Client: The target is NAD kinase from Syntrophomonas wolfei: MKIILVNNRFKENTEKKAQEIAGQLSALNVEVIIDNGLDEPYAGTVDFIMVLGGDGTMLRAARRYGQRAIPVLGVNMGTVGFLSNIEINELAEYLPLILREEYSLEARMMLEVAVFQQQSLLTRVFCLNELLLRSNSPRMLSFALEISGQKLEPYRGDGLIVSTTTGSTAYSLSAGGPIADPQLDAFIVTPVASHIINKRPLVVSPEREISLHLLEEREAIIGIDGQIKMDFGAENRVLIKRAPHPLLMVNLKAKPFFTSIDRSLQRQ

The starting antibody Fv is: VH: EVQLVQSGAEVKKPGASVKVSCKASGYTFTSYAIHWVRQAPGQGLEWIGGINTYTGDTTYRRKFQGRVTMTADTSTSTVYMELSSLRSEDTAVYYCARDESWYDILTGYFDYWGQGTLVTVSS VL: DVQVTQSPSSLSASVGDRVTITCRSSQSLVYSEGNTYLSWYLHKPGKAPQLLIYDVSNRFSGVPDRFSGSGSGTDFTLTISSLQPEDFATYYCLQATHFPLTFGQGTKVEIK

Here is the predicted structure of the unmutated complex.
Amino acid sequence: MKIILVNNRFKENTEKKAQEIAGQLSALNVEVIIDNGLDEPYAGTVDFIMVLGGDGTMLRAARRYGQRAIPVLGVNMGTVGFLSNIEINELAEYLPLILREEYSLEARMMLEVAVFQQQSLLTRVFCLNELLLRSNSPRMLSFALEISGQKLEPYRGDGLIVSTTTGSTAYSLSAGGPIADPQLDAFIVTPVASHIINKRPLVVSPEREISLHLLEEREAIIGIDGQIKMDFGAENRVLIKRAPHPLLMVNLKAKPFFTSIDRSLQRQ
Amino acid sequence: EVQLVQSGAEVKKPGASVKVSCKASGYTFTSYAIHWVRQAPGQGLEWIGGINTYTGDTTYRRKFQGRVTMTADTSTSTVYMELSSLRSEDTAVYYCARDESWYDILTGYFDYWGQGTLVTVSS
Amino acid sequence: DVQVTQSPSSLSASVGDRVTITCRSSQSLVYSEGNTYLSWYLHKPGKAPQLLIYDVSNRFSGVPDRFSGSGSGTDFTLTISSLQPEDFATYYCLQATHFPLTFGQGTKVEIK
Repeated sequence: MKIILVNNRFKENTEKKAQEIAGQLSALNVEVIIDNGLDEPYAGTVDFIMVLGGDGTMLRAARRYGQRAIPVLGVNMGTVGFLSNIEINELAEYLPLILREEYSLEARMMLEVAVFQQQSLLTRVFCLNELLLRSNSPRMLSFALEISGQKLEPYRGDGLIVSTTTGSTAYSLSAGGPIADPQLDAFIVTPVASHIINKRPLVVSPEREISLHLLEEREAIIGIDGQIKMDFGAENRVLIKRAPHPLLMVNLKAKPFFTSIDRSLQRQ
Repeated sequence: EVQLVQSGAEVKKPGASVKVSCKASGYTFTSYAIHWVRQAPGQGLEWIGGINTYTGDTTYRRKFQGRVTMTADTSTSTVYMELSSLRSEDTAVYYCARDESWYDILTGYFDYWGQGTLVTVSS
Repeated sequence: DVQVTQSPSSLSASVGDRVTITCRSSQSLVYSEGNTYLSWYLHKPGKAPQLLIYDVSNRFSGVPDRFSGSGSGTDFTLTISSLQPEDFATYYCLQATHFPLTFGQGTKVEIK
């Protein structure tokens, strides 16, 4: 059995804990690959991914490995969040179930984001929570949103969020979007500080294609899961679709979404 | 306009504690982390730690672990840094700074800074 | 801790001069998806530091075109193409790829 162990090198002690867990797994004849974000993603075959950290560490794992249909377990290291399933002090208890593959899977929709310059594809990235288009200057943006070729009236404001339902409790929520059941597949399109009063958040079928481009020359940024930033200008366009594969999240311990909402958002 | 306004200068004796405030305005407070950086006389800039204003999670430089506590009050859009067991070496100007990172304080660029708070520790 | 060393520690220059400041890290600053968390700050006595360059080469909003950043891996450069009177200050680089965040020791740019 081969496992990728994704950790957050930035927080003190997570590197030491990752080495401890790798040692425990190796003693059980499990091959462990540690991914702390400093090297290229592991390209070989793997059976399971274990994420040690908070939602940010899970987002990185999802972008790197989410399209490979590998089970991903979130292990909480004391950070409040929505994407962990068990606590670090419970890992020894659940480890036999992991090794026997005695767990259920929950699928979470991902975004496929393609950025173009004129007609040329610059990059394609995957995203678990959201794409943010925002101004990179004191000036607001004027931009066009198209949904499956249907042009909406132009937007003016600080930007726009295109979120999955998983991302509905993140930046989209702070910008006024709805909380969505993460078992639903949908886009949530949330304006950021719109100067046009009738621009409300939209919930859009996952079968649609979403396109964004600027209507005038401005400095803007595309943000992916709050962790990847790309310059975006008047000669660029972004196309957003449902990714070919969902993230397959491991359930070992019941964590009902609706009964946990208030506790998970209490810090807002 | 993004602003970070800090509390006024403090004079403390060794062994005391100081609590410095940083009030944010002009942006969505919970969308950005706040870090603290200090500069002792004749020295460069030194990172102390940071707080995720959304989750309340903190990360501290090891030399300050156990002496520093950072908190955020979302109702007033204010971050506090408390440094205890003060020593003369803690005499410095303390800055709060906003981090462009939204989910974690793993990485950051400090785009807007507070005006600084002089903390003097002397017997 | 990752060491970040600036060179020179100080320099004297005239208005209109081209100024180059280097920042060398003891470890690679490349992170996930090719992100390189290296930024540059300007600091004047009695004022707060000001962000100039983030992500190696991106100018922050409102920063004049005379400021540019370059480099990769462990070696980075801030260039001021034509020094102006308001540019006499101390300059710092910051790495944020590795815990803990570490600043360079600073480069003081003085009027000749």

Consultant: All structures and outcomes here are a model's predictions, and real binding may differ.

Client: I number each chain sequentially and mark antibody residues HC (heavy) or LC (light); unmarked residues are the target's. HC Ile105 grazes Phe10, and HC Thr107 has no stable contact. Would HC Ile105Tyr with HC Thr107Ser make the binder better?

Consultant: Probably not; it looks worse, so the starting design remains our template. HC Tyr105 meets Gly56, Arg60 and Gln227, and HC Ser107 hydrogen-bonds to Lys229. The larger ring may fit this pose poorly, though neither mutation is isolated.

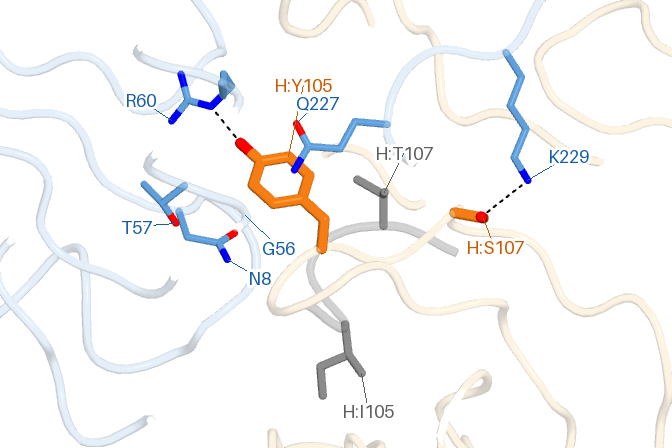
HC Ile105Tyr and HC Thr107Ser, old side chains gray and new ones orange, with target residues including Gly56, Arg60, Gln227 and Lys229 in blue. The close-ups each come from a single predicted structure, whose polar contacts are dashed; some don't hold up in repeat predictions, and the text doesn't count them.

Client: HC Ser31 touches Tyr171, HC Trp102 touches Tyr171 and Gly226, and HC Thr59 brushes Phe10 and Lys11. Following HC Ser31Asp, HC Thr59Tyr, HC Trp102Tyr and HC Ile105Tyr, how does binding compare?

Consultant: It is predicted to be far better, making this the template. The pose shifts, and HC Tyr102 takes the pocket HC Tyr103 held, hydrogen-bonding to Asn129 and Glu130. HC Tyr59 rests against Phe10 and Lys11, HC Tyr105 meets Gln227, and HC Asp31 sits free. Better aromatic packing probably helps, but no single mutation can be credited.

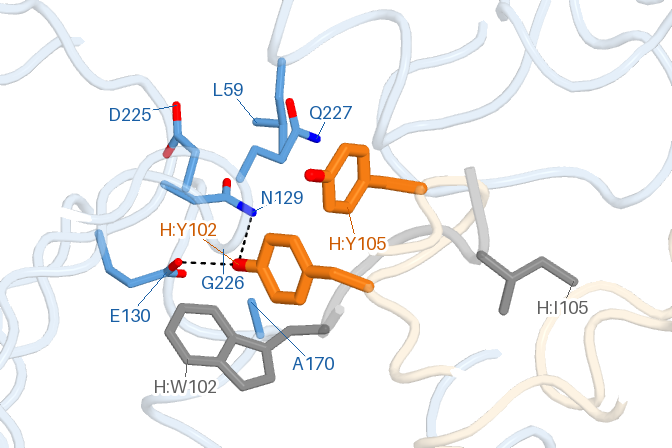
HC Trp102Tyr and HC Ile105Tyr with Leu59, Asn129, Glu130 and Gln227.

Client: HC Thr107 now grazes Arg9, while HC Ser101 and LC Asn58 lack stable contacts. Is the binder worse after HC Ser101Pro, HC Thr107Ser and LC Asn58Thr?

Consultant: Yes, predicted binding is worse. The new residues make glancing contacts at most, which explain little; proline may constrain the loop unfavorably.

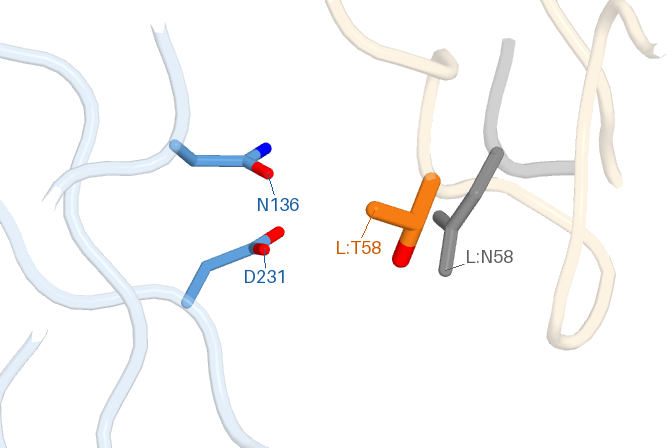
LC Asn58Thr with Asn136 and Asp231.

Client: HC Tyr109 hydrogen-bonds to Lys229, and LC Asn35 to the Gln227 backbone. Does a variant with HC Thr107Ser, HC Tyr109Thr and LC Asn35Lys improve on the template?

Consultant: No, modelled binding declines. LC Lys35 keeps the backbone bond, but HC Thr109 loses Lys229, and HC Asp57 and HC Tyr59 release Lys11. Those losses may outweigh a new salt bridge between HC Glu100 and Lys229.

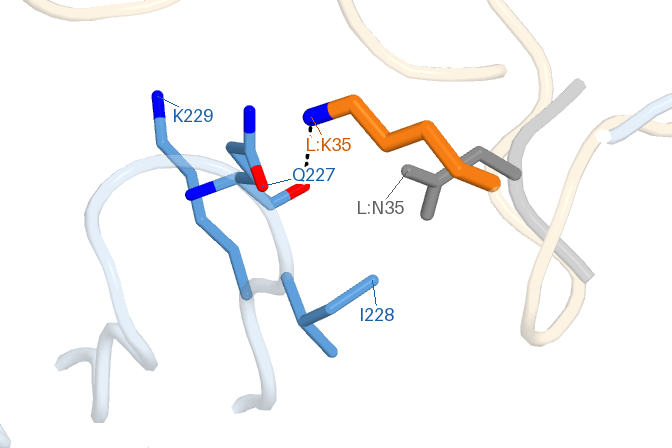
LC Asn35Lys with Gln227, Ile228 and Lys229.

Client: HC Thr30 bonds to the Arg267 backbone, and HC Tyr103 lies against Asp55, Leu59 and Ala170. Do HC Thr30Asp, HC Tyr103Phe and LC Asn58Arg bring stronger binding?

Consultant: Yes, slightly stronger binding is expected, and this becomes the template. HC Asp30 pairs with Arg267, while LC Arg58 pairs with Asp231 and touches Lys229. HC Phe103 retains Asp55 and Ala170, though HC Tyr109 loses its bond. The complementary charges plausibly supply the gain.

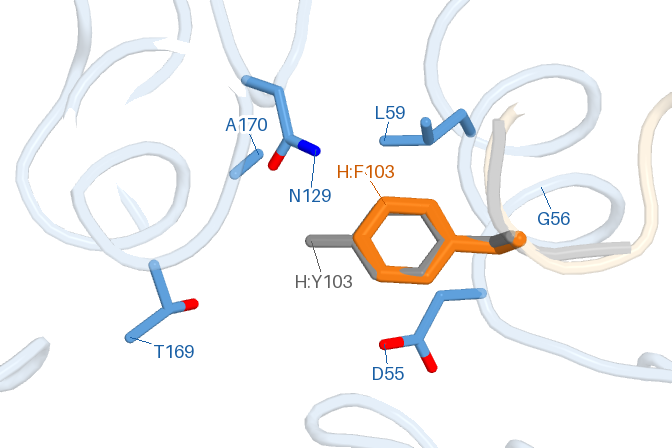
HC Tyr103Phe with Asp55, Leu59 and Ala170.

Client: LC Phe60 has no lasting contact. Is the variant with HC Thr107Ser and LC Phe60Leu a better binder?

Consultant: No, they are predicted to be on par, so the template stays. HC Ser107 only skims Arg9 and Lys229, and LC Leu60 remains free, suggesting neither contributes much.

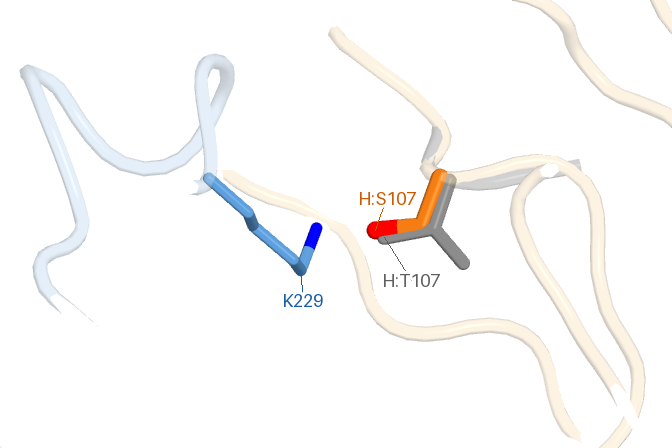
HC Thr107Ser with Lys229.

Client: Would LC Asn35Ser alone, replacing the residue bonded to Gln227, make the binder better?

Consultant: Probably not; it looks unchanged. The shorter serine loses that bond and merely brushes Gln227 and Ile228. Either the bond matters little, or new contacts from LC Tyr54 to Asn136 and Lys229 compensate.

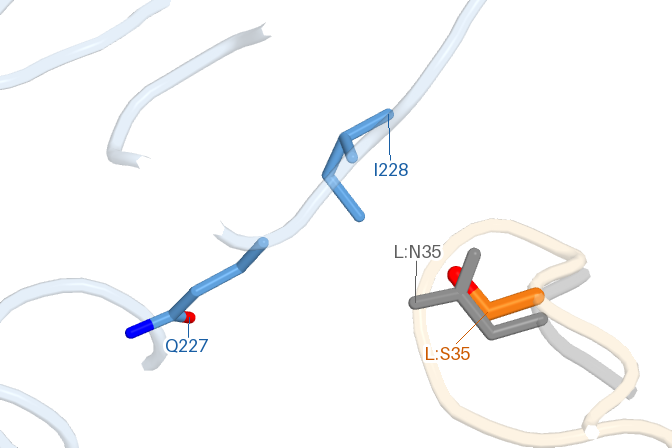
LC Asn35Ser with Gln227 and Ile228.

Client: HC Leu106 leans on Phe10, and its backbone bonds to Arg9. Following HC Ser101Gln, HC Leu106Met and HC Thr107Ser, how does binding compare?

Consultant: Computed binding is comparable. HC Met106 preserves both interactions, apparently serving as an equivalent hydrophobic side chain, while HC Gln101 hardly reaches Tyr171.

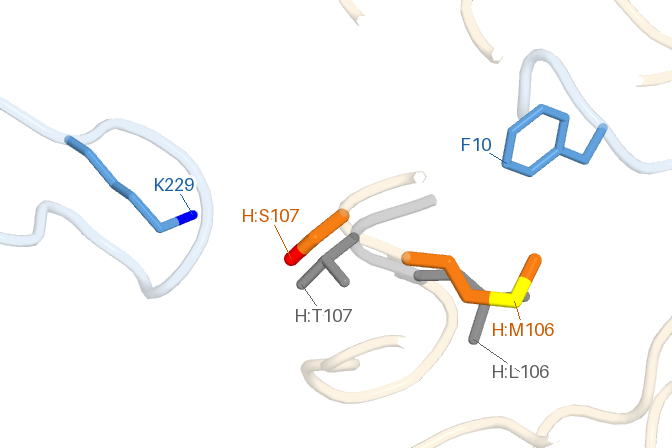
HC Leu106Met and HC Thr107Ser with Phe10 and Lys229.

Client: Is the binder worse after combining HC Thr107Ser, LC Asn35Ser and LC Phe60Leu? Of the replaced residues, only LC Asn35 bonds to the target.

Consultant: No, it is expected to bind about the same. The Gln227 bond goes again, while the LC Thr97 backbone gains one to Arg9. Such small exchanges may cancel out.

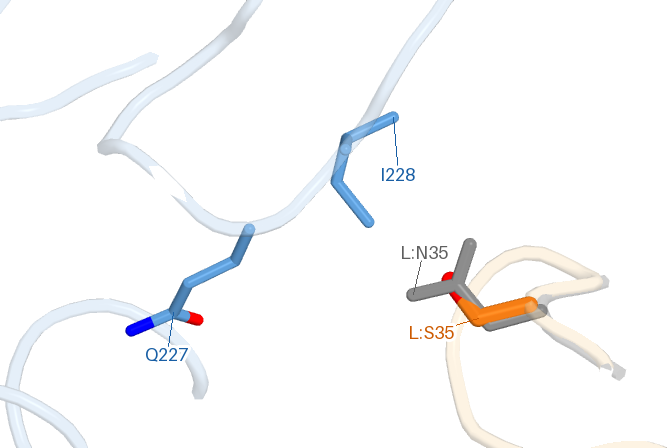
LC Asn35Ser with Gln227 and Ile228.

Client: LC Thr97 lightly touches Arg9 and Leu38, and HC Tyr109 now lacks a steady partner. Do HC Thr107Ser, HC Tyr109Thr and LC Thr97Asp improve on the template?

Consultant: No, predicted binding declines sharply. LC Asp97 makes the same faint contacts, but LC Tyr31 loses Asn36 and LC Ser32 loses its packing against Gly37. A carboxylate without a firm partner may disturb that neighboring loop.

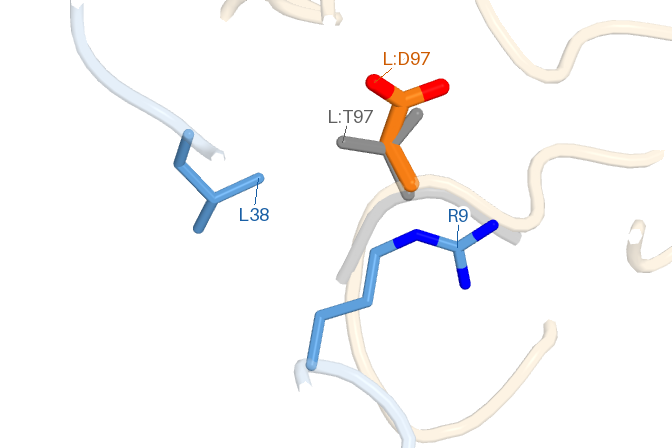
LC Thr97Asp with Arg9 and Leu38.

Client: Do HC Thr107Ser, HC Tyr109Thr, LC Asn35Ser and LC Phe60Val bring stronger binding? Again, only LC Asn35 starts with a firm contact.

Consultant: Yes, slightly, in the prediction, and all four enter the template. LC Ser35 gives up the Gln227 bond, and the LC Thr97 backbone bonds to Arg9. That exchange also appears without any gain, so the contacts leave this unexplained. The result does make LC Thr97Asp the likelier cause of the preceding drop.

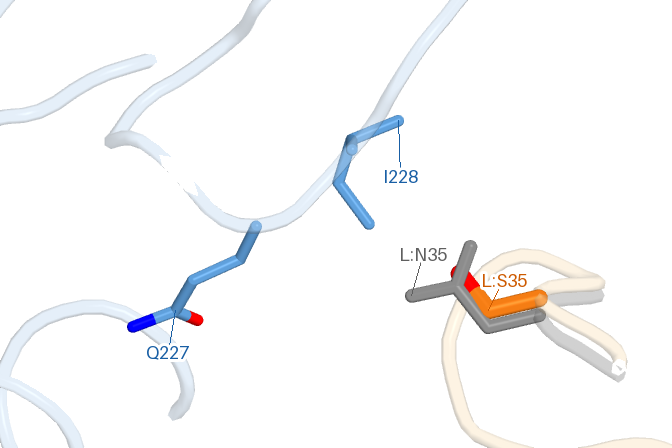
LC Asn35Ser with Gln227 and Ile228.

Client: LC Leu101, like HC Leu106, sits against Phe10. Is the variant with HC Ser101Gln, HC Leu106Met and LC Leu101Ile a better binder?

Consultant: No, the model puts it level with the template. HC Gln101 finds no partner, and both hydrophobic replacements still meet Phe10, which seems to accept different shapes.

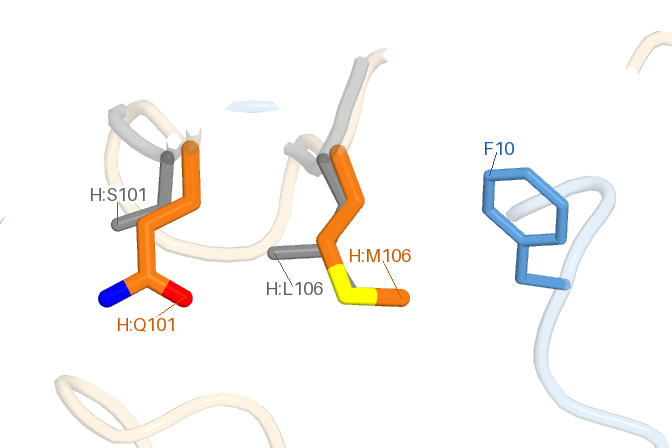
HC Leu106Met and HC Ser101Gln with Phe10.

Client: HC Glu100 grazes Tyr171 and Lys229, while LC Val60 has no stable contact. Would HC Glu100Gln with LC Val60Leu make the binder better?

Consultant: Probably not; it looks worse. Neither new residue engages the target, and contacts with Thr79 and the salt bridge to Lys11 disappear. Removing the negative charge may cost a longer-range attraction to Lys229.

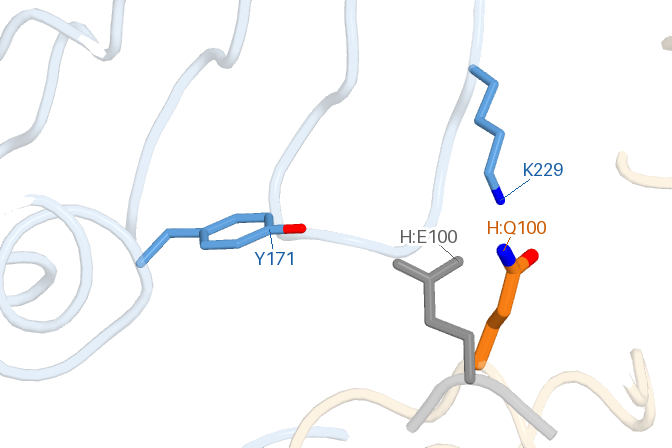
HC Glu100Gln with Tyr171 and Lys229.

Client: Following HC Leu106Met, at the Arg9 and Phe10 contact, together with LC Val60Leu, how does binding compare?

Consultant: It is predicted to be comparable, with contacts unchanged. LC Leu60 thus appears tolerated, pointing to HC Glu100Gln as the previous variant's likely problem.

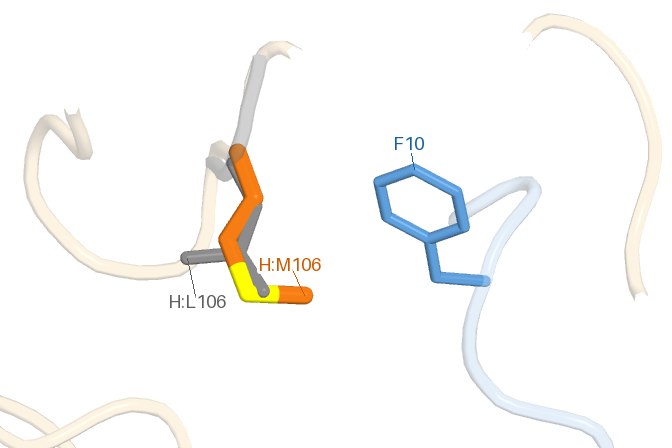
HC Leu106Met with Phe10.

Client: Is the binder worse after LC Leu101Phe alone, replacing the other leucine against Phe10?

Consultant: No, modelled binding is about the same. LC Phe101 still contacts Phe10, so an aromatic ring seems to fit without offering an advantage.

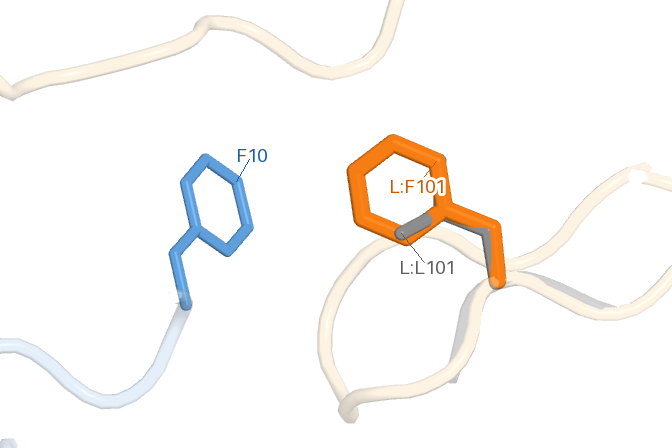
LC Leu101Phe with Phe10.

Client: Which design is best overall?

Consultant: The current template, predicted to bind far better than the start, with a confidently modelled interface. Its HC carries Thr30Asp, Ser31Asp, Thr59Tyr, Trp102Tyr, Tyr103Phe, Ile105Tyr, Thr107Ser and Tyr109Thr; its LC carries Asn35Ser, Asn58Arg and Phe60Val.

Its sequence is: VH: EVQLVQSGAEVKKPGASVKVSCKASGYTFDDYAIHWVRQAPGQGLEWIGGINTYTGDTYYRRKFQGRVTMTADTSTSTVYMELSSLRSEDTAVYYCARDESYFDYLSGTFDYWGQGTLVTVSS VL: DVQVTQSPSSLSASVGDRVTITCRSSQSLVYSEGSTYLSWYLHKPGKAPQLLIYDVSRRVSGVPDRFSGSGSGTDFTLTISSLQPEDFATYYCLQATHFPLTFGQGTKVEIK

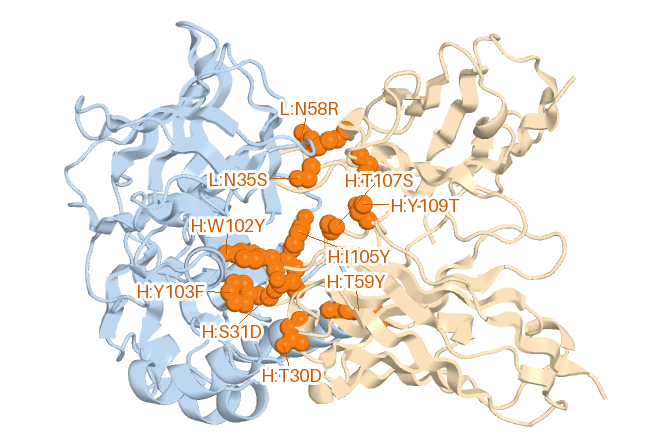
The final complex, target pale blue and binder pale orange, with side chains that differ from the start as orange spheres.

Client: What does this target want from a binder?

Consultant: The predictions favor an aromatic set, introduced together: HC Tyr102 reaching Asn129 and Glu130, HC Tyr105 against Gln227, and HC Tyr59 against Phe10 and Lys11. Phe10 also suits hydrophobic residues at HC 106 and LC 101, with latitude in shape. Never varied but extensively engaged are HC Asp104, hydrogen-bonding to Asn8 and the Gly54 to Thr57 stretch, and LC Tyr31, contacting Asn36 to Leu38 and Arg60.

Around these, the predictions favor complementary charges: HC Asp57 with Lys11, LC Glu33 with Arg63, and LC Arg58 with Asp231. The pairing of HC Asp30 with Arg267 comes and goes.

They argue against aspartate at LC 97, removing the charge at HC 100, and changes that loosen the hold on Lys11. Proline at HC 101 is also suspect, though each warning comes from variants with several mutations.